# Mutating a nanobody against an Imm74 family immunity protein

The target is an Imm74 family immunity protein from Gammaproteobacteria.

Target sequence: MKITGTNSYIILDDDGRKIKVEGEMVIGGFIADIKSIKNFEPPYKKEELTEETKREYIDKTIKKTVGTYMEIKFE

Starting nanobody, numbered sequentially along the chain: QVQLVESGGGLVQPGGSLRLSCAASGFTFSKYAMNWYRQVPGQGLEWVTSIPSEDFIFYADSVKGRFTVSRDNPKSTVSLQMNSLKPEDTGVYYCMAPLGRSGEPAHWGQGTQVTVSS

This is the structural model for those sequences.
Amino acid sequence: MKITGTNSYIILDDDGRKIKVEGEMVIGGFIADIKSIKNFEPPYKKEELTEETKREYIDKTIKKTVGTYMEIKFE
Amino acid sequence: QVQLVESGGGLVQPGGSLRLSCAASGFTFSKYAMNWYRQVPGQGLEWVTSIPSEDFIFYADSVKGRFTVSRDNPKSTVSLQMNSLKPEDTGVYYCMAPLGRSGEPAHWGQGTQVTVSS
Repeated sequence: MKITGTNSYIILDDDGRKIKVEGEMVIGGFIADIKSIKNFEPPYKKEELTEETKREYIDKTIKKTVGTYMEIKFE
Repeated sequence: QVQLVESGGGLVQPGGSLRLSCAASGFTFSKYAMNWYRQVPGQGLEWVTSIPSEDFIFYADSVKGRFTVSRDNPKSTVSLQMNSLKPEDTGVYYCMAPLGRSGEPAHWGQGTQVTVSS
């Protein structure tokens, strides 16, 4: 999984299938807003983003970032 | 002894490009996030980008889409490719390594001057 972002959002990229999650950069990390997760980014916007797939992206992101300087938490 | 040395600054016209480099030594480079900050005239110190790992990257909103950060762990270097430069990007660019826990003192390079002017 690749993670990119700004002060206000992150992009979670799993093999080219991307989701955008809004949030806020804080000291030591980023607080991501679960309710901001809507659809895959283009070109996969028509593909259904299931609750199971959302959880997979969230779990991979937490696993990749826990204990790092840029820890990502979901609220 | 931890050392960070920035290079690649210079004078460039608006719309131009520069590539900054930061050579790191004195710590296990691959274990730590690397950061770029800038001191812009008339403004305080501004965060530009962070790269905790090769595939984990953050940018300030003001530079997203124009700047690209990368790191080479075997060579202990972090680079900042700056495209579509604007006069507002003028400043001293610093490489930073947060070798302690969050909130502890970081290590800073000496900075490299970037000037965007016609």

Every structure here is predicted, and every binding outcome is computed from those structures rather than measured.

## D55L and Y59W

In the binder's CDR2, D55 rests against target K2, forms a backbone hydrogen bond with I3 and makes a salt bridge with target K64. Binder Y59 pairs its backbone with target G5. The predicted effect of D55L and Y59W on binding is strongly negative.

The variant has no reliable binding pose to inspect. Losing the salt bridge may hurt, as may the bulkier tryptophan. The starting design remains the reference, the best design so far on which each variant is built.

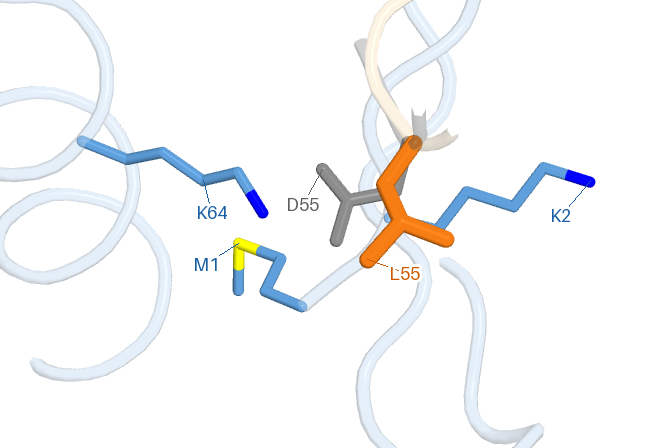
D55L beside target M1, K2 and K64, with the old side chain in gray, the new one in orange and target residues in blue. Each close-up shows one of several predicted models, with close polar atoms joined by dashes; only those that persist from model to model count as bonds in the text.

## A33R, F58Y and S102Q

Binder A33 in CDR1 touches target Y69, while F58 in CDR2 sits among target G5, T6, I10, M25, F30 and M70. S102 in CDR3 grazes target I27, G28 and Y69. With these three mutations, predicted affinity is greatly diminished versus the reference.

Again the binder cannot be placed with confidence. Arginine may crowd target Y69, or the tyrosine hydroxyl may fit poorly in a largely nonpolar pocket.

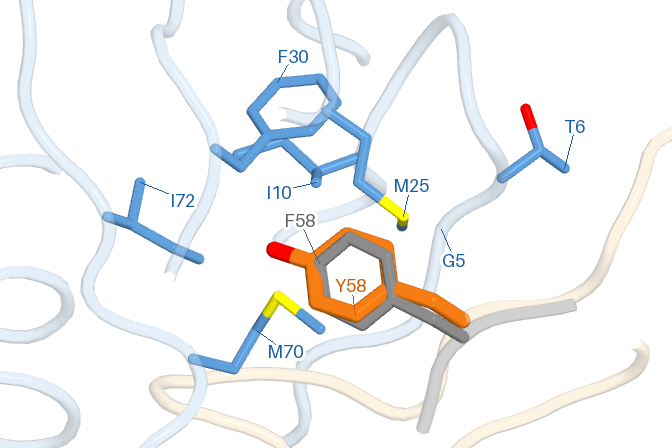
F58Y, with the variant laid onto the earlier pose, among target G5, I10, M25, F30 and M70.

## P98A, G100K and P105D

Of these three binder CDR3 residues, only P98 has a steady partner, target Y69. The predicted binding outcome, compared with the reference, is a large gain.

A98 keeps that contact, K100 brushes target G67 and Y69, and D105 makes no lasting contact. Elsewhere, binder N35 gains a hydrogen bond to target Y69, P52 settles against the same residue, and R101 reaches target M25. Removing two prolines and a glycine may let the loop seat differently, though no single mutation can take the credit. All three carry forward.

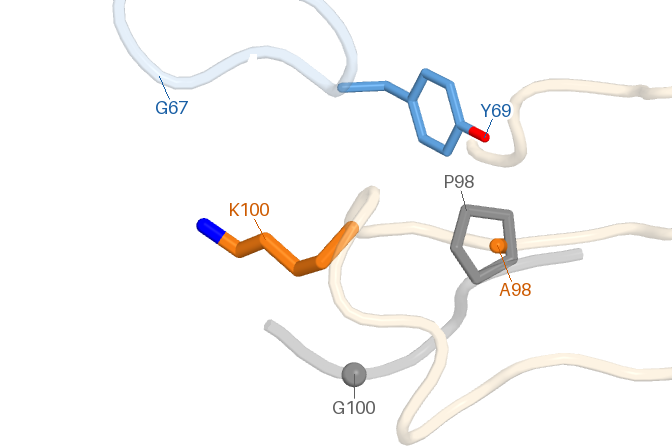
P98A and G100K near target G67 and Y69.

## D55I, F58Y and Y59W

Binder D55 contacts target K2 and I3, F58 fills the pocket lined by target I10, M25 and F30, and Y59 bonds to target G5. For this variant, modelled binding deteriorates sharply.

The backbone hydrogen bonds survive, and W59 touches target T4. But Y58 lacks the contacts with target T6, I10 and F30, and binder F56 loses target T65, M70 and I72. The backbone pairing apparently cannot make up for poorly seated aromatic side chains.

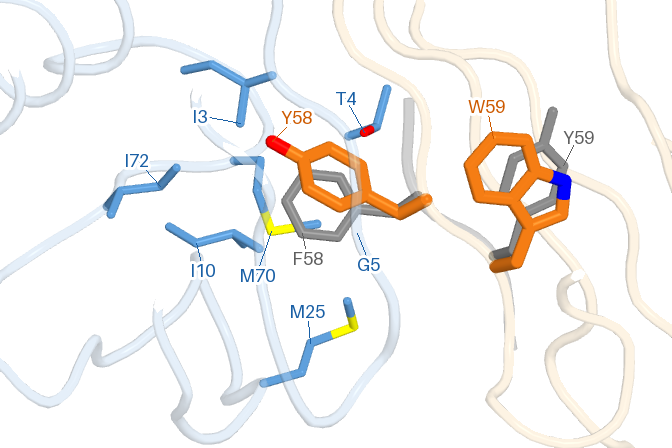
F58Y and Y59W with target I3, T4, G5, I10, M25 and M70.

## L99E and R101I

Binder L99 only skims target Y69. R101 lies against target M25, G28, Y69 and M70 and hydrogen bonds to the V26 backbone. Predicted affinity for L99E with R101I is compromised.

E99 has no steady partner, I101 just grazes target G67, and binder P52 loses target Y69. The likely cost is that this stretch of CDR3 largely lets go of the target.

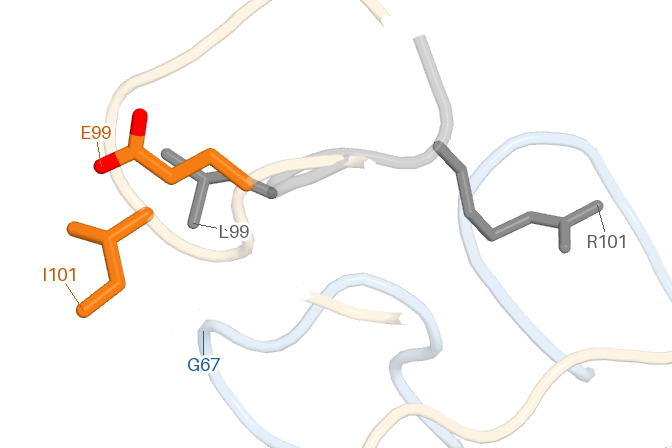
R101I and L99E near target G67, with the old binder laid onto the new pose.

## R101P

This mutation replaces only the binder arginine that spans target M25, V26, G28, Y69 and M70. The computed effect of R101P on binding is neutral.

P101 keeps target G28 and Y69 but cannot bond to V26. The hydrogen bonds from binder N35 to target Y69 and from binder D61 to target S8 also go. Proline's rigidity may offset these losses. The reference keeps R101.

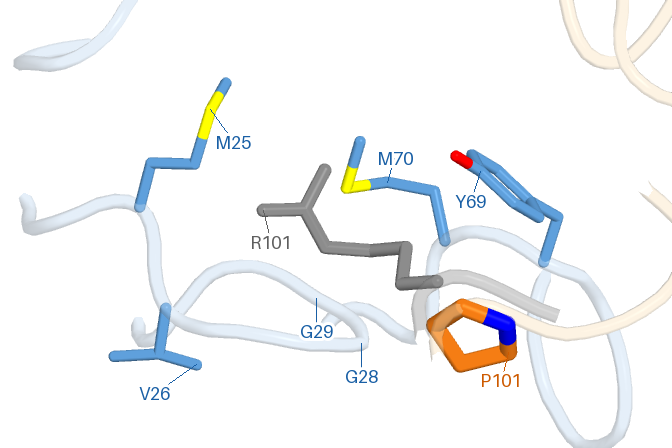
R101P beside target M25, V26, G28, Y69 and M70.

## S50L

S50, in the binder's CDR2, makes only glancing contact with target Y69. With S50L, predicted affinity improves over the reference.

Leucine presses against both Y69 and M70 of the target, plausibly covering nonpolar surface that serine is too small and polar to use. Binder Y59 gains target T4, and R101 adds a hydrogen bond to the target I27 backbone, although binder N35 and P52 loosen their hold on Y69. S50L joins the reference.

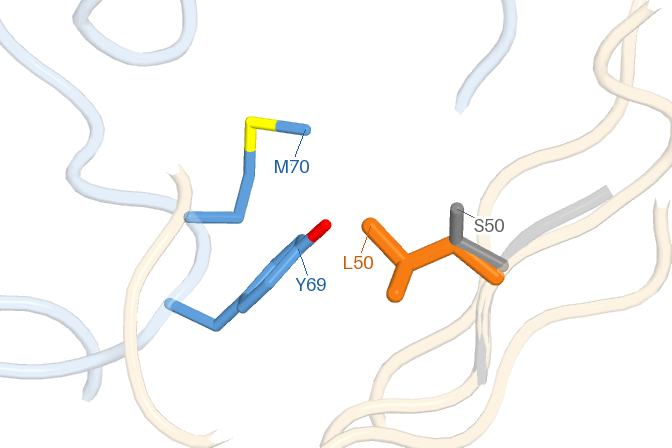
S50L next to target Y69 and M70.

## Y59K and R101K

Binder Y59 touches target T4 and pairs with G5. R101 bonds to the backbone of target V26 and I27 and leans on Y69 and M70. Against the reference, the modelled outcome for the two lysines is a large loss.

K59 keeps its backbone bond but loses target T4. K101 gives up both hydrogen bonds while forming a salt bridge with target E71. That new charge pair seems insufficient to repay the losses, though the two mutations cannot be separated here.

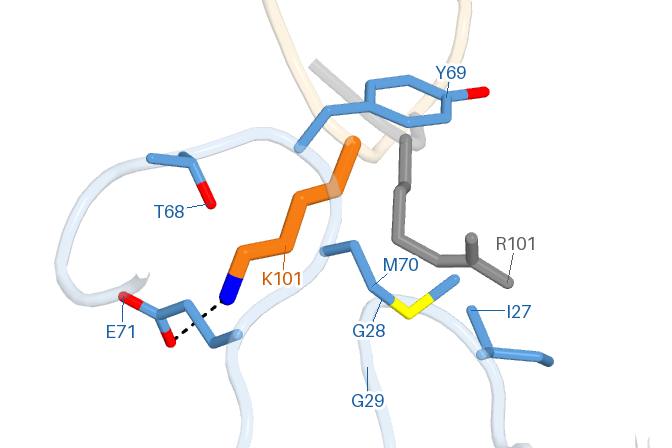
R101K among target I27, G28, Y69, M70 and E71.

## L50I, F58D and Y59F

In the binder, L50 covers target Y69 and M70, F58 occupies the nonpolar pocket, and Y59 contacts target T4 and G5. For this variant, binding is expected to deteriorate severely.

No dependable pose emerges. Burying a charged aspartate in place of phenylalanine is the most obvious chemical problem, but the other mutations may contribute.

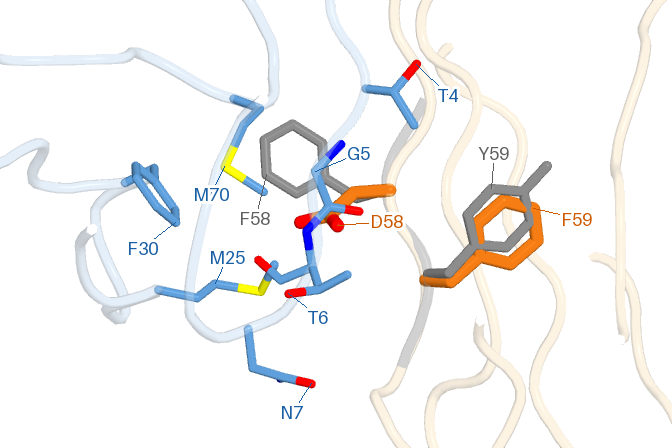
F58D and Y59F, with the variant laid onto the earlier pose, near target T4, G5, M25, F30 and M70.

## L50A and F58Y

Binder L50 and F58 both touch target M70, with L50 also reaching Y69 and F58 reaching I10 and F30. Affinity for this pair is predicted to be weaker.

A50 hardly reaches target Y69. Y58 loses target T6, I10 and F30, and binder F56 again loses target T65, M70 and I72. Seeing this pattern in two variants that share F58Y suggests that the hydroxyl disturbs both aromatic residues, although shrinking L50 probably costs something too.

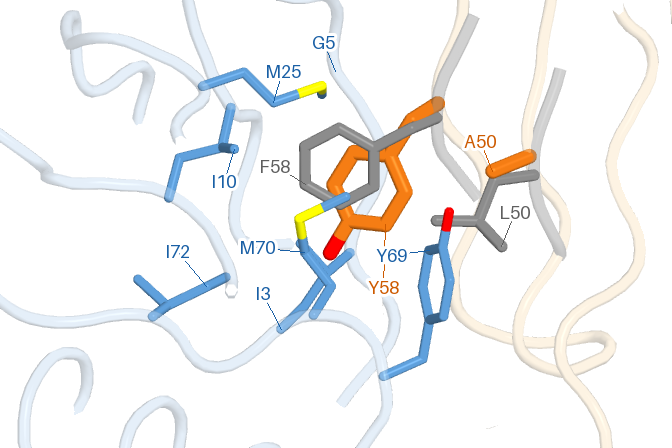
F58Y and L50A with target I3, G5, I10, M25, Y69 and M70.

## A33D, D55E and I57K

Binder A33 touches target Y69, D55 contacts target K2 and I3, and I57 pairs its backbone with target I3 and G5. The predicted effect of these mutations on binding is strongly negative.

The backbone pairing holds, D33 bonds to the backbone of target Y69, and E55 forms a salt bridge with target K64. However, binder R101 loses target V26 and Y69, and Y59 loses target T4. Stripping water from new charges may add a penalty, but the contacts only partly explain so large a drop.

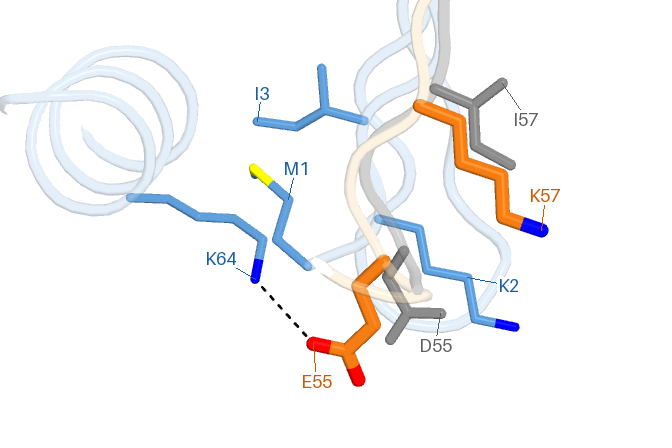
D55E and I57K beside target M1, K2, I3 and K64.

## I57R, F58N and Y59W

Binder I57 and Y59 hydrogen bond along the target strand carrying I3 and G5, with F58 filling the pocket between them. With this triple mutation, computed affinity falls far below the reference.

The model finds no convincing placement. Asparagine is probably too small and polar to replace the phenyl ring, though its mutated neighbours may share the blame.

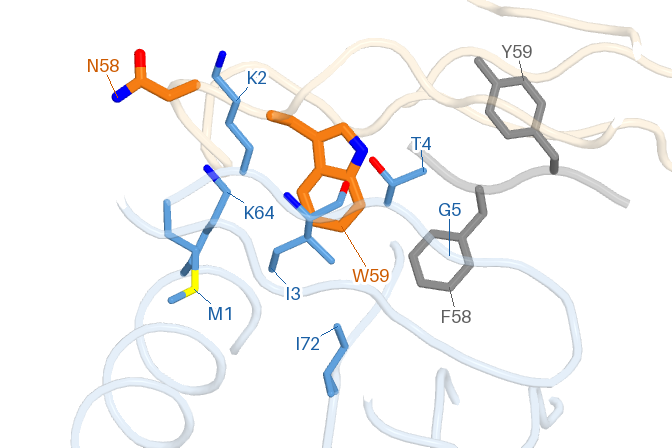
F58N and Y59W, with the variant laid onto the earlier pose, near target K2, I3, T4, G5 and I72.

## L50I and L99M

Binder L50 rests on target Y69 and M70, while L99 merely brushes Y69. The predicted binding outcome, relative to the reference, is a loss.

I50 keeps target Y69 but loses M70, and M99 remains peripheral. Binder R101 loses both hydrogen bonds to the target backbone, and Y59 loses target T4. These indirect changes may matter more than the reach of residue 50 itself.

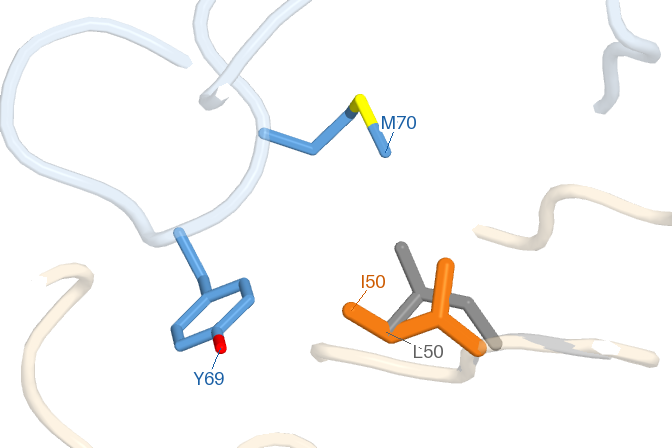
L50I beside target Y69 and M70.

## N35M and A98L

Binder N35 in CDR1 lightly touches target Y69, and A98 in CDR3 sits against it. For the N35M and A98L variant, modelled binding deteriorates.

Both side chains grow, yet M35 makes no steady contact and L98 only grazes target Y69. Binder R101 also loses its bonds to target V26 and I27. The added bulk may push CDR3 out of position.

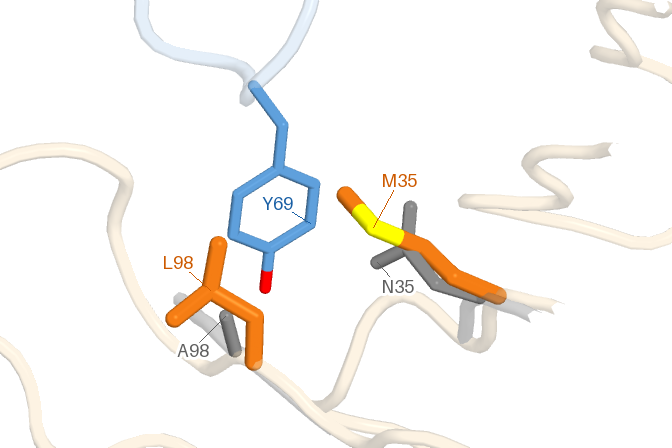
A98L and N35M near target Y69.

## M34F

M34, in the binder's CDR1, has no lasting contact with the target. Predicted affinity for M34F is essentially unaltered.

F34 finds no partner either, which probably explains the tolerance. Neighbouring N35 regains its hydrogen bond to target Y69 without evident benefit, and the mutation is not kept.

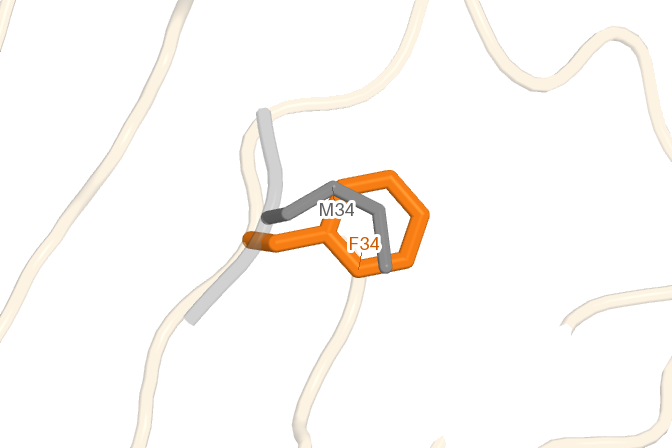
M34F, with no target residue close enough to draw.

## P52V and R101P

Binder P52 in CDR2 skims target M70. R101 bonds to the backbone of target V26 and I27 and contacts Y69 and M70. The predicted effect of P52V with R101P on binding is positive.

V52 has no steady contact, P101 nestles against target G28 and Y69, and binder F56 gains target K64. The contacts do not clearly explain the gain. R101P alone was neutral before S50L, so the benefit may come from freeing CDR2 of a proline or from the combination. Both mutations carry forward.

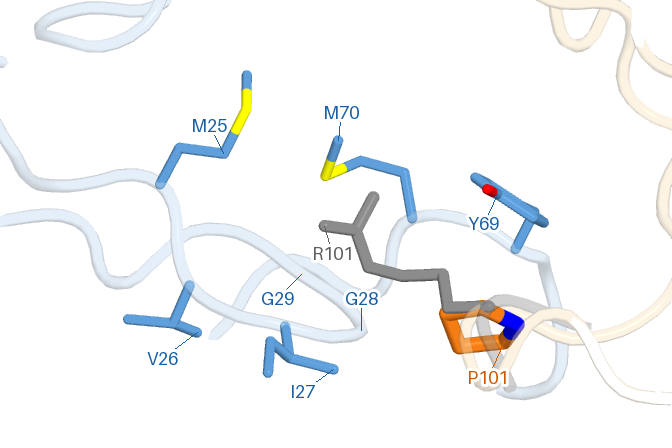
R101P among target V26, I27, G28, Y69 and M70.

## L50S and P101K

Binder L50 touches target Y69 and M70, and P101 touches target G28 and Y69. With L50S and P101K, predicted affinity stays about level with the reference.

S50 retains only a slight touch on target Y69. K101 stretches across target M25, G28, Y69 and M70, with hydrogen bonds to the backbone of V26 and Y69. Its extra contacts may compensate for the missing leucine, so lysine here is not always harmful. The reference is unchanged.

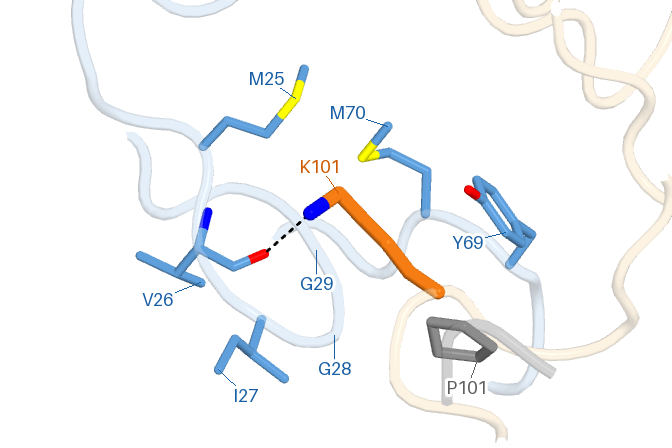
P101K with target M25, V26, G28, Y69 and M70.

## L50V

This mutation shortens the binder leucine that spans target Y69 and M70. The computed binding outcome, compared with the reference, is a wash.

V50 holds only target Y69, which binder V52 now touches as well. That contact may balance the loss of M70. The reference keeps L50.

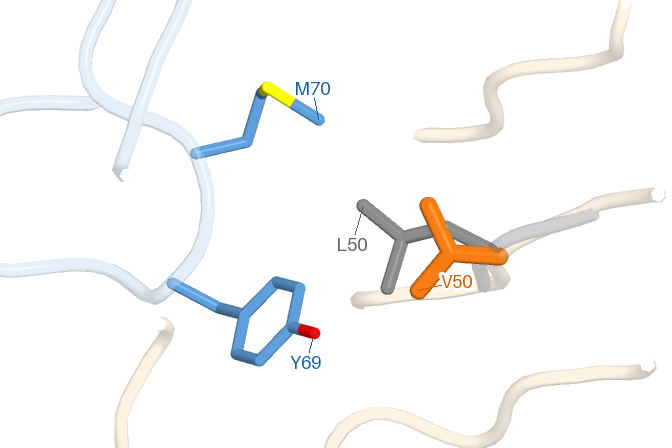
L50V next to target Y69 and M70.

## The design with S50L, P52V, P98A, G100K, R101P and P105D

The best design overall carries these six mutations. Its modelled interface is confident, and it is predicted to bind far better than the starting nanobody.

Final sequence: QVQLVESGGGLVQPGGSLRLSCAASGFTFSKYAMNWYRQVPGQGLEWVTLIVSEDFIFYADSVKGRFTVSRDNPKSTVSLQMNSLKPEDTGVYYCMAALKPSGEDAHWGQGTQVTVSS

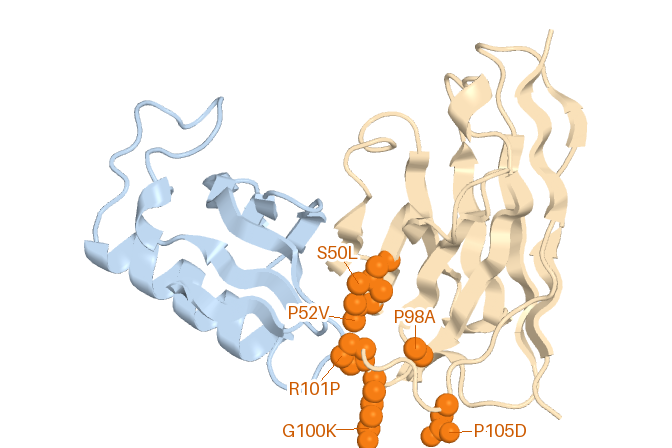
The final complex, with the target in pale blue, the binder in pale orange and side chains that differ from the start as orange spheres.

## What this target wants from a binder

The predictions favor a CDR2 that pairs with the target's first strand, using the backbones of binder D55, I57 and Y59 to bond with target I3 and G5. Two phenylalanines anchor this stretch: F56 against target I3, K64, T65, M70 and I72, and F58 in the pocket of target I10, M25, F30 and M70. From the binder's framework, W47 covers target M25, while D61 and K64 meet the target loop at T6.

Around target Y69, the predictions favor compact nonpolar side chains: alanine at binder positions 33 and 98, and leucine at 50, where valine does about as well in the final design. Position 101 can be proline, arginine or, in some settings, lysine, each of which can rest on target G28 and Y69. Loop shape seems to matter too, since two of the three gains involve proline changes.

The predictions argue against polar replacements for binder F58, even tyrosine, against added bulk at 35 and 98, and against charge at 33. Every variant that changes D55, I57 or Y59 also fares much worse. All of these warnings come from combined mutations, so they identify risks rather than individual culprits. Both variants that gain a salt bridge lose heavily in predicted binding, which suggests that preserving the existing fit matters more than adding a charge pair.